Student: The starting design is an antibody Fv against a peptidase, with each chain numbered sequentially.

Target: MMKLNNGGKLPNKFKIANQEITVIIEDSLPNNDYGYFCDATNTIKLARTVKSEYEGNVSMSDEQLRNTFYHELFHVFQFYYNNEFNEIQAQVYANFMCEFIETTEEPF

Starting design: VH: EVQLVQSGAEVKKPGESLRISCKGSGYPFSFSFVEWVRQMPGKGLEWMGDIYPGYSKTTYSPSFQGHVTISADKSISTAYLQWSSLKASDTAMYYCARLYVGGPLGGDYWGQGTLVTVSS VL: DIVMTQTPLSLPVTPGEPASISCKSSQSLLFSLLNKNALTWYLQKPGQSPQLLIYWGSIRASGVPDRFSGSGSGTDFTLKISRVEAEDVGVYYCQNLYDPHLTFGQGTKLEIK

The predicted pose of the binder on its target:
Amino acid sequence: MMKLNNGGKLPNKFKIANQEITVIIEDSLPNNDYGYFCDATNTIKLARTVKSEYEGNVSMSDEQLRNTFYHELFHVFQFYYNNEFNEIQAQVYANFMCEFIETTEEPF
Amino acid sequence: EVQLVQSGAEVKKPGESLRISCKGSGYPFSFSFVEWVRQMPGKGLEWMGDIYPGYSKTTYSPSFQGHVTISADKSISTAYLQWSSLKASDTAMYYCARLYVGGPLGGDYWGQGTLVTVSS
Amino acid sequence: DIVMTQTPLSLPVTPGEPASISCKSSQSLLFSLLNKNALTWYLQKPGQSPQLLIYWGSIRASGVPDRFSGSGSGTDFTLKISRVEAEDVGVYYCQNLYDPHLTFGQGTKLEIK
Repeated sequence: MMKLNNGGKLPNKFKIANQEITVIIEDSLPNNDYGYFCDATNTIKLARTVKSEYEGNVSMSDEQLRNTFYHELFHVFQFYYNNEFNEIQAQVYANFMCEFIETTEEPF
Repeated sequence: EVQLVQSGAEVKKPGESLRISCKGSGYPFSFSFVEWVRQMPGKGLEWMGDIYPGYSKTTYSPSFQGHVTISADKSISTAYLQWSSLKASDTAMYYCARLYVGGPLGGDYWGQGTLVTVSS
Repeated sequence: DIVMTQTPLSLPVTPGEPASISCKSSQSLLFSLLNKNALTWYLQKPGQSPQLLIYWGSIRASGVPDRFSGSGSGTDFTLKISRVEAEDVGVYYCQNLYDPHLTFGQGTKLEIK
């Protein structure tokens, strides 16, 4: 488990469809990307920093890291279900999962 | 306030190259899709494609695949639409829009449009 | 690609009367995980850029008067204007946001007769 600054957590690995998926946070990613899923290595990578128009490197917030993780997690689902990627659906899923997590009360 | 400001009108000849721009401000540019939409004179809206700058992901309409290039420069919050070789049939108004994905879904802010005239 | 078919293509309306515009998709637009339809309506007034009216099939965008309403599900969607006003003149478009190719309908031109 990787801890976020606000006490939230992201997995560092998990299984989907009997496949082990690894999650890595790196300082930055190629093409200044927020994140990506590499199906050849079953790896989700998330960027700690990105460049902005007026600032050098900008640190991604915990909320952004979580949002990016769920975006890439949905690509894992798409890959293992039907191998068709859809960026809008992935972002809808990410926003839905973040809202769910932010509004979920503790389990009974 | 959210704004999308497009580059000015262009008059070109067939076979020439062209790149038009769409600069976003007032929102985190890399967190929203930018879509490009063509409107030929007197015709409806045609979706050309979109880019999600945060993931460097671009999707094209089959009608425009291979004819145009959609790109973005996140460092200056700008999306681009580019032709390597214009055709007379490219004469149209071109809009960019922020394609918001969240509570709202769709083009919630639109640029003013860029008129491209390709005349022989 | 998902084909979006609007009817009618031209809609002359007497001021103060209702108007109804149909948009049909060739495939379902339902995001099953959200139980919401990825269908958005726009209005393009004469000489203007398009503006967002209705998203998720039925939710009015900020500042849109309550005389506009959207309904439908799956493949069949309807935009209604309860009382048409002169400022409602323009072309109405639906857009599919389900498929990676985000196709528009052909447009419905609303005119005051």

How does it sit?

Tutor: All structures and outcomes here are computed predictions rather than measurements. In CDR-H2, VH Tyr55 lies against target Tyr34, Gly35, Thr68 and His71, while VH Gly54 forms a backbone hydrogen bond with target Tyr34. Hydrophobic side chains, including VH Phe33 and Val101 and VL Phe31, Leu34 and Leu102, cover the target helix bearing Ile88, Val92 and Phe96.

Student: What do VL Tyr98Leu and Pro100Ser do together in CDR-L3?

Tutor: The design ranks far higher and becomes the baseline. VL Leu98 keeps the backbone hydrogen bonds to target Asn86 and Gln89, and Ser100, like the proline, only grazes the target. Elsewhere, VL Leu33 gains contact with target Tyr93, and VH Ser56 loses a hydrogen bond to target Asn31. The loop may settle more comfortably, but neither substitution can be credited alone.

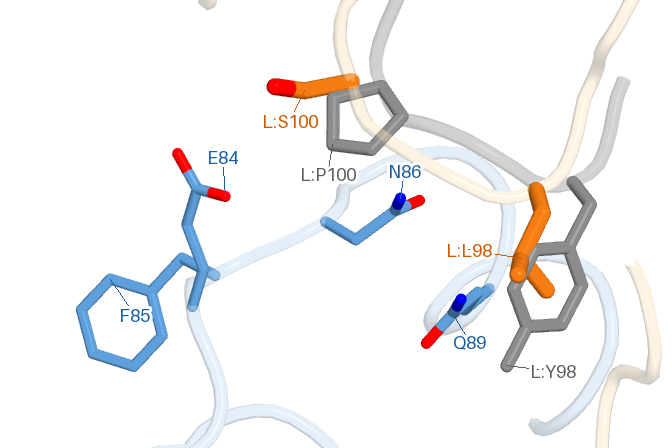
VL Tyr98Leu and Pro100Ser near target Phe85, Asn86 and Gln89, with old side chains gray, new ones orange and target residues blue. Each close-up shows one of several predicted models, with close polar atoms joined by dashes; only those that persist from model to model count as bonds in the text.

Student: What about VH Tyr55Asn in CDR-H2 with VH Val101Leu in CDR-H3?

Tutor: It ranks far lower. The baseline tyrosine fills the site between target Tyr34 and His71, and the valine meets target Ile88, Gln91 and Val92. The variant cannot be placed reliably, so its contacts are unknown, and the two effects cannot be separated.

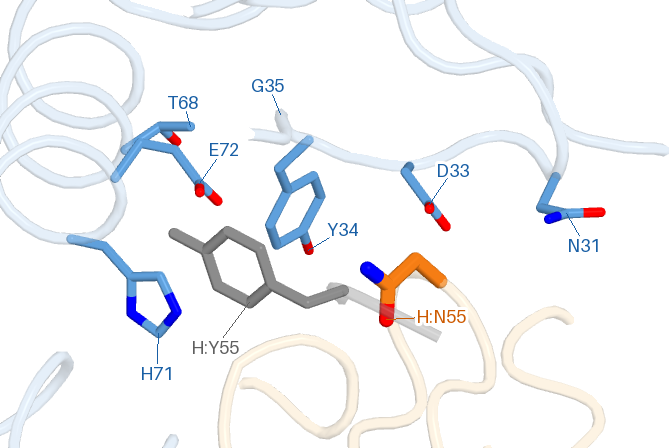
VH Tyr55Asn, overlaid on the earlier design's pose, near target Tyr34, Thr68 and His71.

Student: And VH Gly54Asp in CDR-H2?

Tutor: The predicted effect is strongly negative. Glycine pairs its backbone with that of target Tyr34, whereas aspartate yields no dependable pose. Such a close approach may leave little room for a side chain.

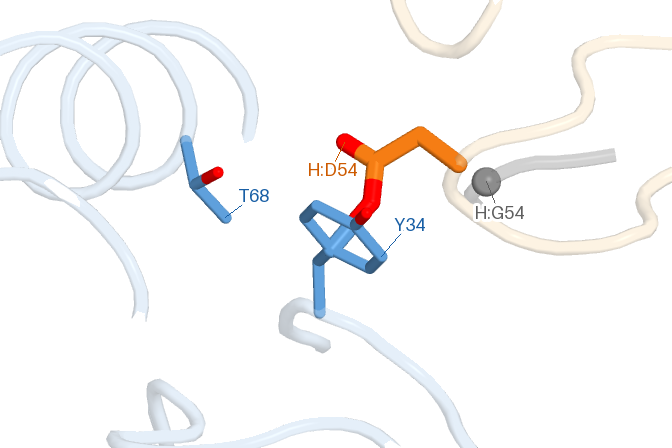
VH Gly54Asp beside target Tyr34 and Thr68.

Student: How does VL Asp99Ser fare in CDR-L3?

Tutor: It ranks higher and is carried forward. Both residues merely brush target Asn86, though VH Phe31 now also reaches target Gln91. Removing a negative charge near an acidic stretch of the target may help, but the local contacts do not establish that.

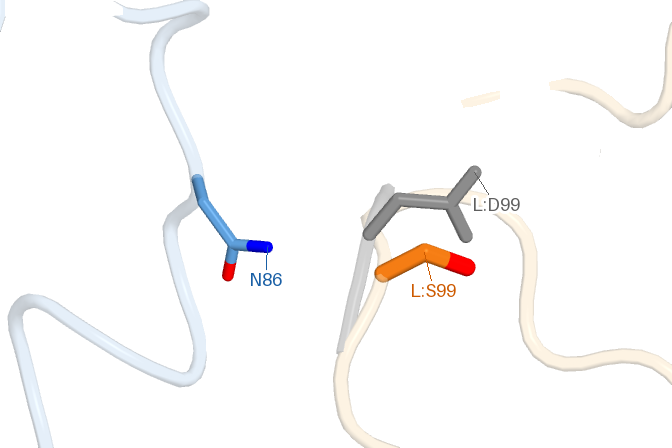
VL Asp99Ser beside target Asn86.

Student: What follows from VH Ser56Gly in CDR-H2 plus VH Leu105Phe in CDR-H3?

Tutor: This pair ranks far below the baseline. Glycine gives up the serine's hydrogen bond to target Asp33. Phenylalanine rests against target Ile88 and Val92, where leucine hardly reached, and target Gln91 trades VH Phe31 for VH Phe33. The lost bond, a looser loop or the added bulk could each be responsible.

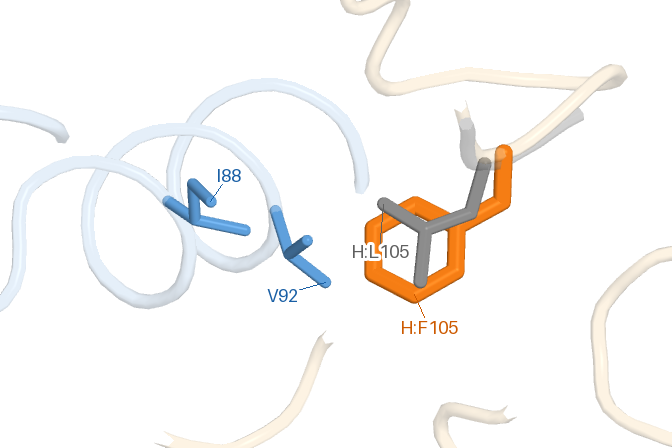
VH Leu105Phe beside target Ile88 and Val92.

Student: And VL Leu34Trp in CDR-L1?

Tutor: Its predicted effect is large and negative. Tryptophan retains the leucine's contacts with target Val92 and Phe96 and adds Tyr93. Across the interface, however, VH Phe31 leaves target Asn67 and Gln91, and VH Lys74 loses its hydrogen bond to target Asn32. The larger ring may shift the whole Fv, gaining local packing at a distant cost.

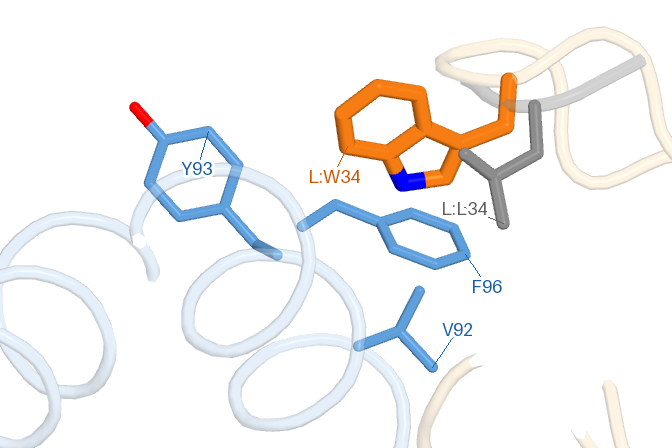
VL Leu34Trp beside target Val92, Tyr93 and Phe96.

Student: What does VH Gly107Leu do in CDR-H3?

Tutor: The predicted effect is positive, and it joins the baseline. Neither residue has a lasting contact with the target, and VH Val101 even loses its packing against target Ile88 and its backbone hydrogen bond to Asn95. The contacts do not explain the gain, though leucine might steady the loop by restricting its backbone.

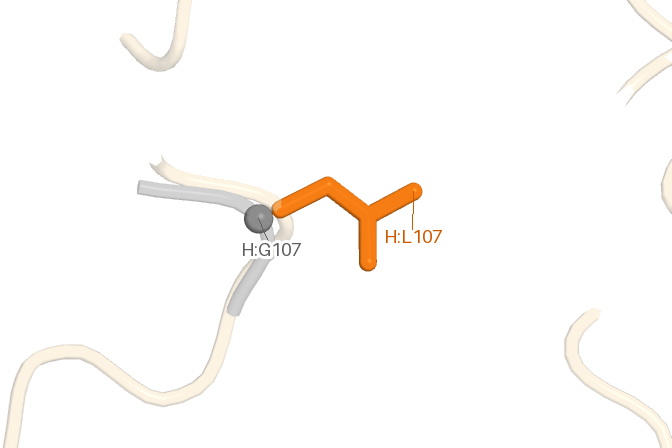
VH Gly107Leu, with no target residue close enough to be drawn.

Student: How about VH Ser30Asn in CDR-H1?

Tutor: It ranks about the same, so serine stays. Both small polar residues only skim target Tyr34, consistent with a position at the rim of the interface.

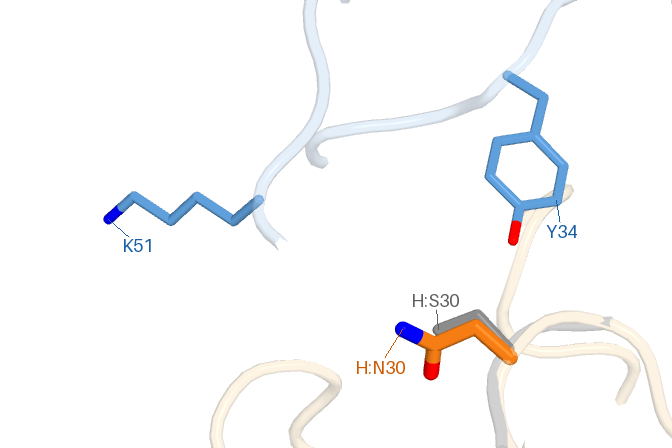
VH Ser30Asn near target Tyr34 and Lys51.

Student: And VH Tyr55Ala?

Tutor: That design ranks far lower. No reliable pose emerges, so there are no new contacts to inspect. Presumably a methyl group cannot replace the broad surface the ring offers target Tyr34, Gly35, Thr68 and His71. Here the tyrosine is the only residue changed, so the loss belongs to this position.

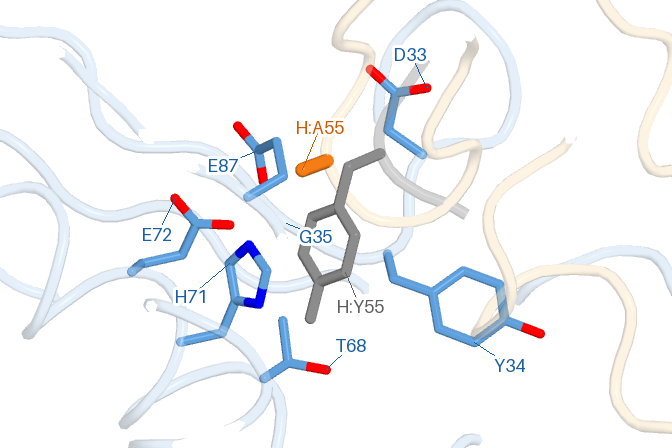
VH Tyr55Ala near target Tyr34, Gly35, Thr68 and His71.

Student: What happens with VL Leu102Ile in CDR-L3?

Tutor: The predicted effect is negative. Leucine sits against target Ile88, which isoleucine scarcely reaches. VH Val101 regains its hydrogen bond to target Asn95 and VL Trp56 meets target Val92, but these do not compensate. The isomers are similarly hydrophobic, so shape probably matters: isoleucine branches closer to the backbone.

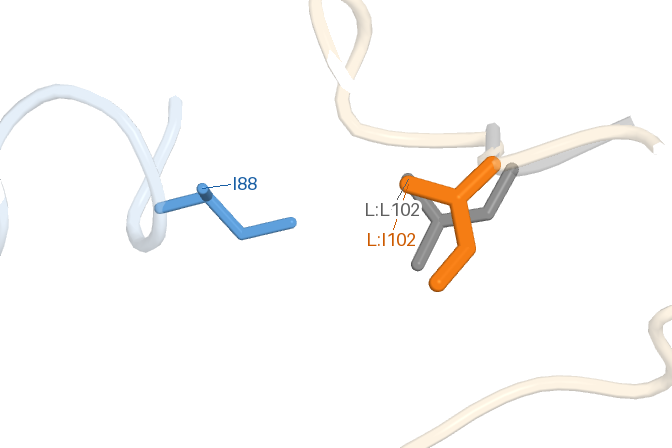
VL Leu102Ile beside target Ile88.

Student: Where does VH Ser30Met rank?

Tutor: Lower than the baseline. Methionine lies against target Tyr34, which serine only skims, so the contacts alone do not explain the drop. Since asparagine is tolerated, the cost may come from holding a long, flexible, nonpolar chain at the rim.

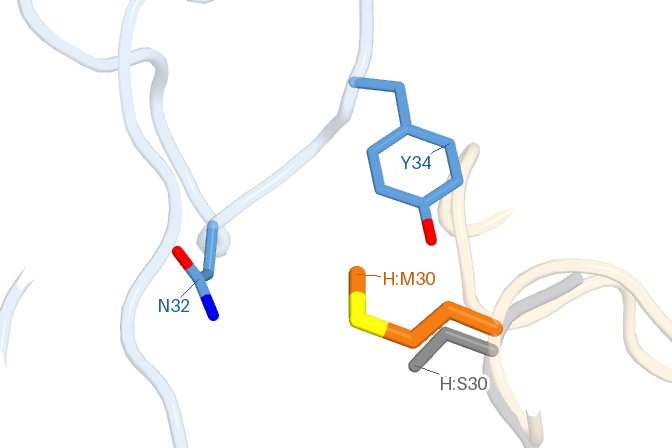
VH Ser30Met near target Asn32 and Tyr34.

Student: What about VH Phe31Tyr in CDR-H1 with VH Gly54Leu?

Tutor: Together their predicted effect is strongly negative. VH Tyr31 stays against target Tyr34 and hydrogen-bonds to it and to Gln64, but lacks the phenylalanine's packing with target Asn67 and Gln91. VH Leu54 keeps the backbone bond to target Tyr34 and adds packing there. A preference for glycine would fit the aspartate result too, but either substitution could be at fault.

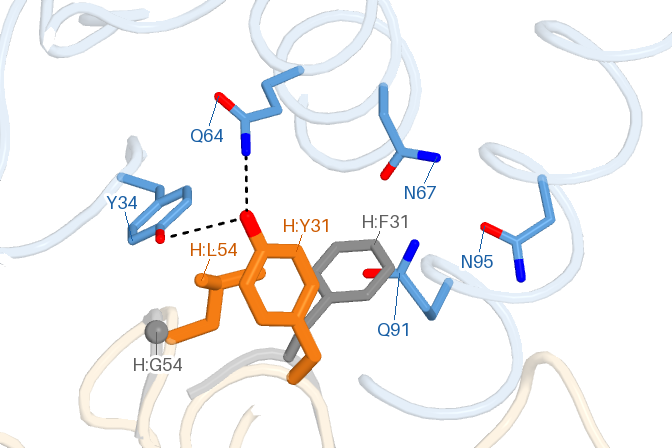
VH Phe31Tyr and Gly54Leu near target Tyr34, Gln64, Asn67 and Gln91.

Student: And VH Lys57Pro in CDR-H2 with VH Gly102Ala in CDR-H3?

Tutor: The design ranks far lower, although the contacts hardly differ. VH position 57 still meets target Glu87, and 102 still grazes target Asn95. Proline removes a positive charge beside a glutamate, and both substitutions restrict the backbone, but these remain untested explanations.

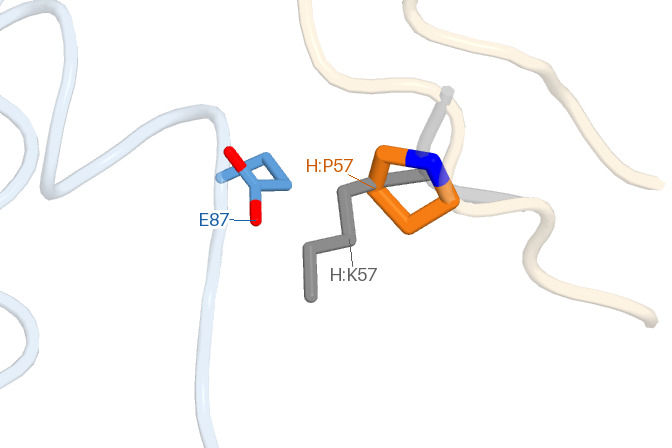
VH Lys57Pro beside target Glu87.

Student: How does VH Tyr55Gln compare?

Tutor: It ranks far below the baseline. Glutamine stays against target His71 and hydrogen-bonds to Glu72, but gives up the packing with target Tyr34, Gly35 and Thr68. A polar bond apparently cannot repay the loss of the ring.

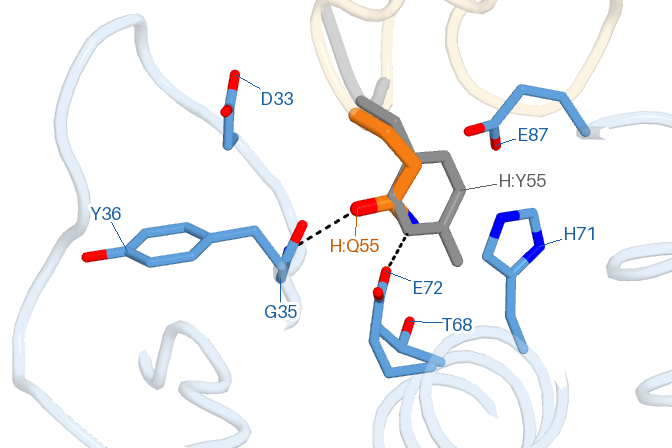
VH Tyr55Gln near target Gly35, Thr68, His71 and Glu72.

Student: What do VH Tyr55Lys and VL Ser99Thr do together?

Tutor: They have a large negative predicted effect. Lysine forms salt bridges with target Glu72 and Glu87, hydrogen-bonds to His75 and still meets His71, but leaves Tyr34, Gly35 and Thr68. Threonine, like serine, just brushes target Asn86. VH Lys74 also loses a salt bridge to target Asp33, and VL Leu34 leaves target Val92. The other VH Tyr55 variants make the missing ring the likelier cause, though this pair does not isolate it.

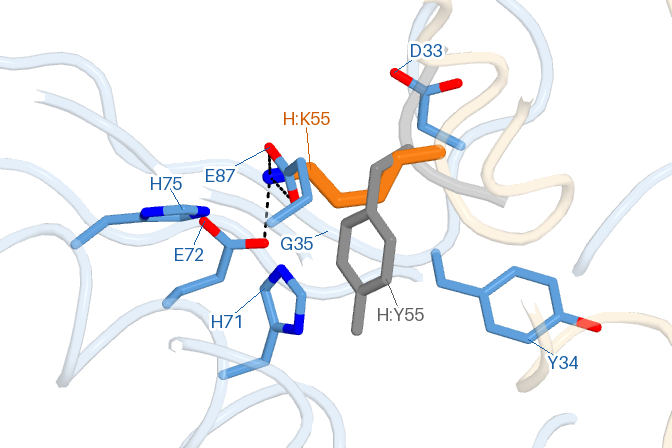
VH Tyr55Lys near target His71, Glu72, His75 and Glu87.

Student: And VH Tyr55Glu?

Tutor: This design ranks far lower. Glutamate trades the ring's packing for hydrogen bonds to target His71 and His75, and puts a negative charge near target Glu72 and Glu87. Contacts with target Asn32, Gln91 and Tyr93 are lost elsewhere. Repulsion probably adds to the problem, but neutral replacements also rank far lower, so lost packing is the more general explanation.

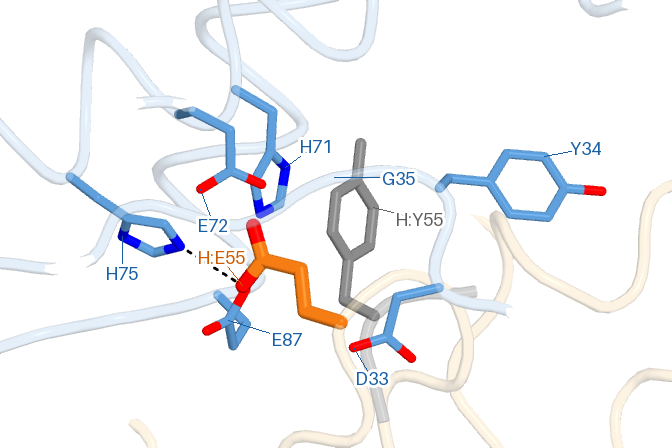
VH Tyr55Glu near target His71, Glu72, His75 and Glu87.

Student: Which design is best overall?

Tutor: The one carrying VL Tyr98Leu, Asp99Ser and Pro100Ser with VH Gly107Leu. It ranks far higher than the start, and its interface is predicted with confidence.

Final design: VH: EVQLVQSGAEVKKPGESLRISCKGSGYPFSFSFVEWVRQMPGKGLEWMGDIYPGYSKTTYSPSFQGHVTISADKSISTAYLQWSSLKASDTAMYYCARLYVGGPLGLDYWGQGTLVTVSS VL: DIVMTQTPLSLPVTPGEPASISCKSSQSLLFSLLNKNALTWYLQKPGQSPQLLIYWGSIRASGVPDRFSGSGSGTDFTLKISRVEAEDVGVYYCQNLLSSHLTFGQGTKLEIK

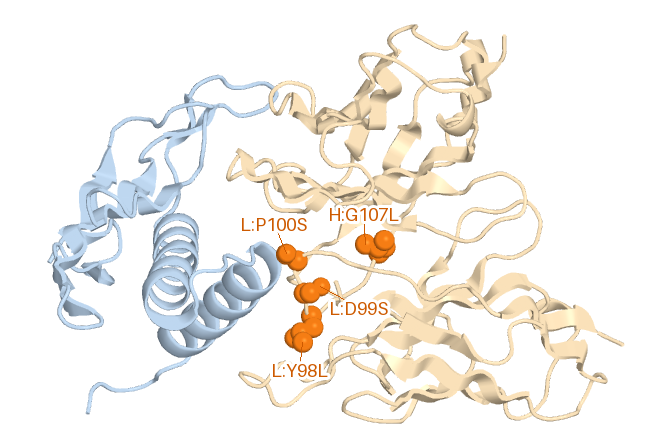
The final complex, with the target pale blue, the binder pale orange and side chains that differ from the start as orange spheres.

Student: So what does this target want from a binder?

Tutor: The predictions favor keeping CDR-H2 intact, above all the ring of VH Tyr55 between target Tyr34 and His71, and glycine at VH 54 for the backbone pairing. VH Phe31 against target Tyr34, VH Ser56 bonding to target Asp33 and VH Lys57 beside target Glu87 also look worth keeping, though they change only in paired substitutions.

Along the target helix, they favor hydrophobic side chains of fitting shape: VL Leu102 on target Ile88, and VL Leu34 on target Val92 and Phe96. The predicted gains come where side chains touch the target little, with leucine and two serines at VL 98 to 100 and leucine at VH 107.

They disfavor small, polar or charged replacements for VH Tyr55, tryptophan at VL 34, isoleucine at VL 102, and methionine at VH 30, where a small polar residue suffices. An added contact does not by itself improve predicted binding, especially when it displaces existing packing.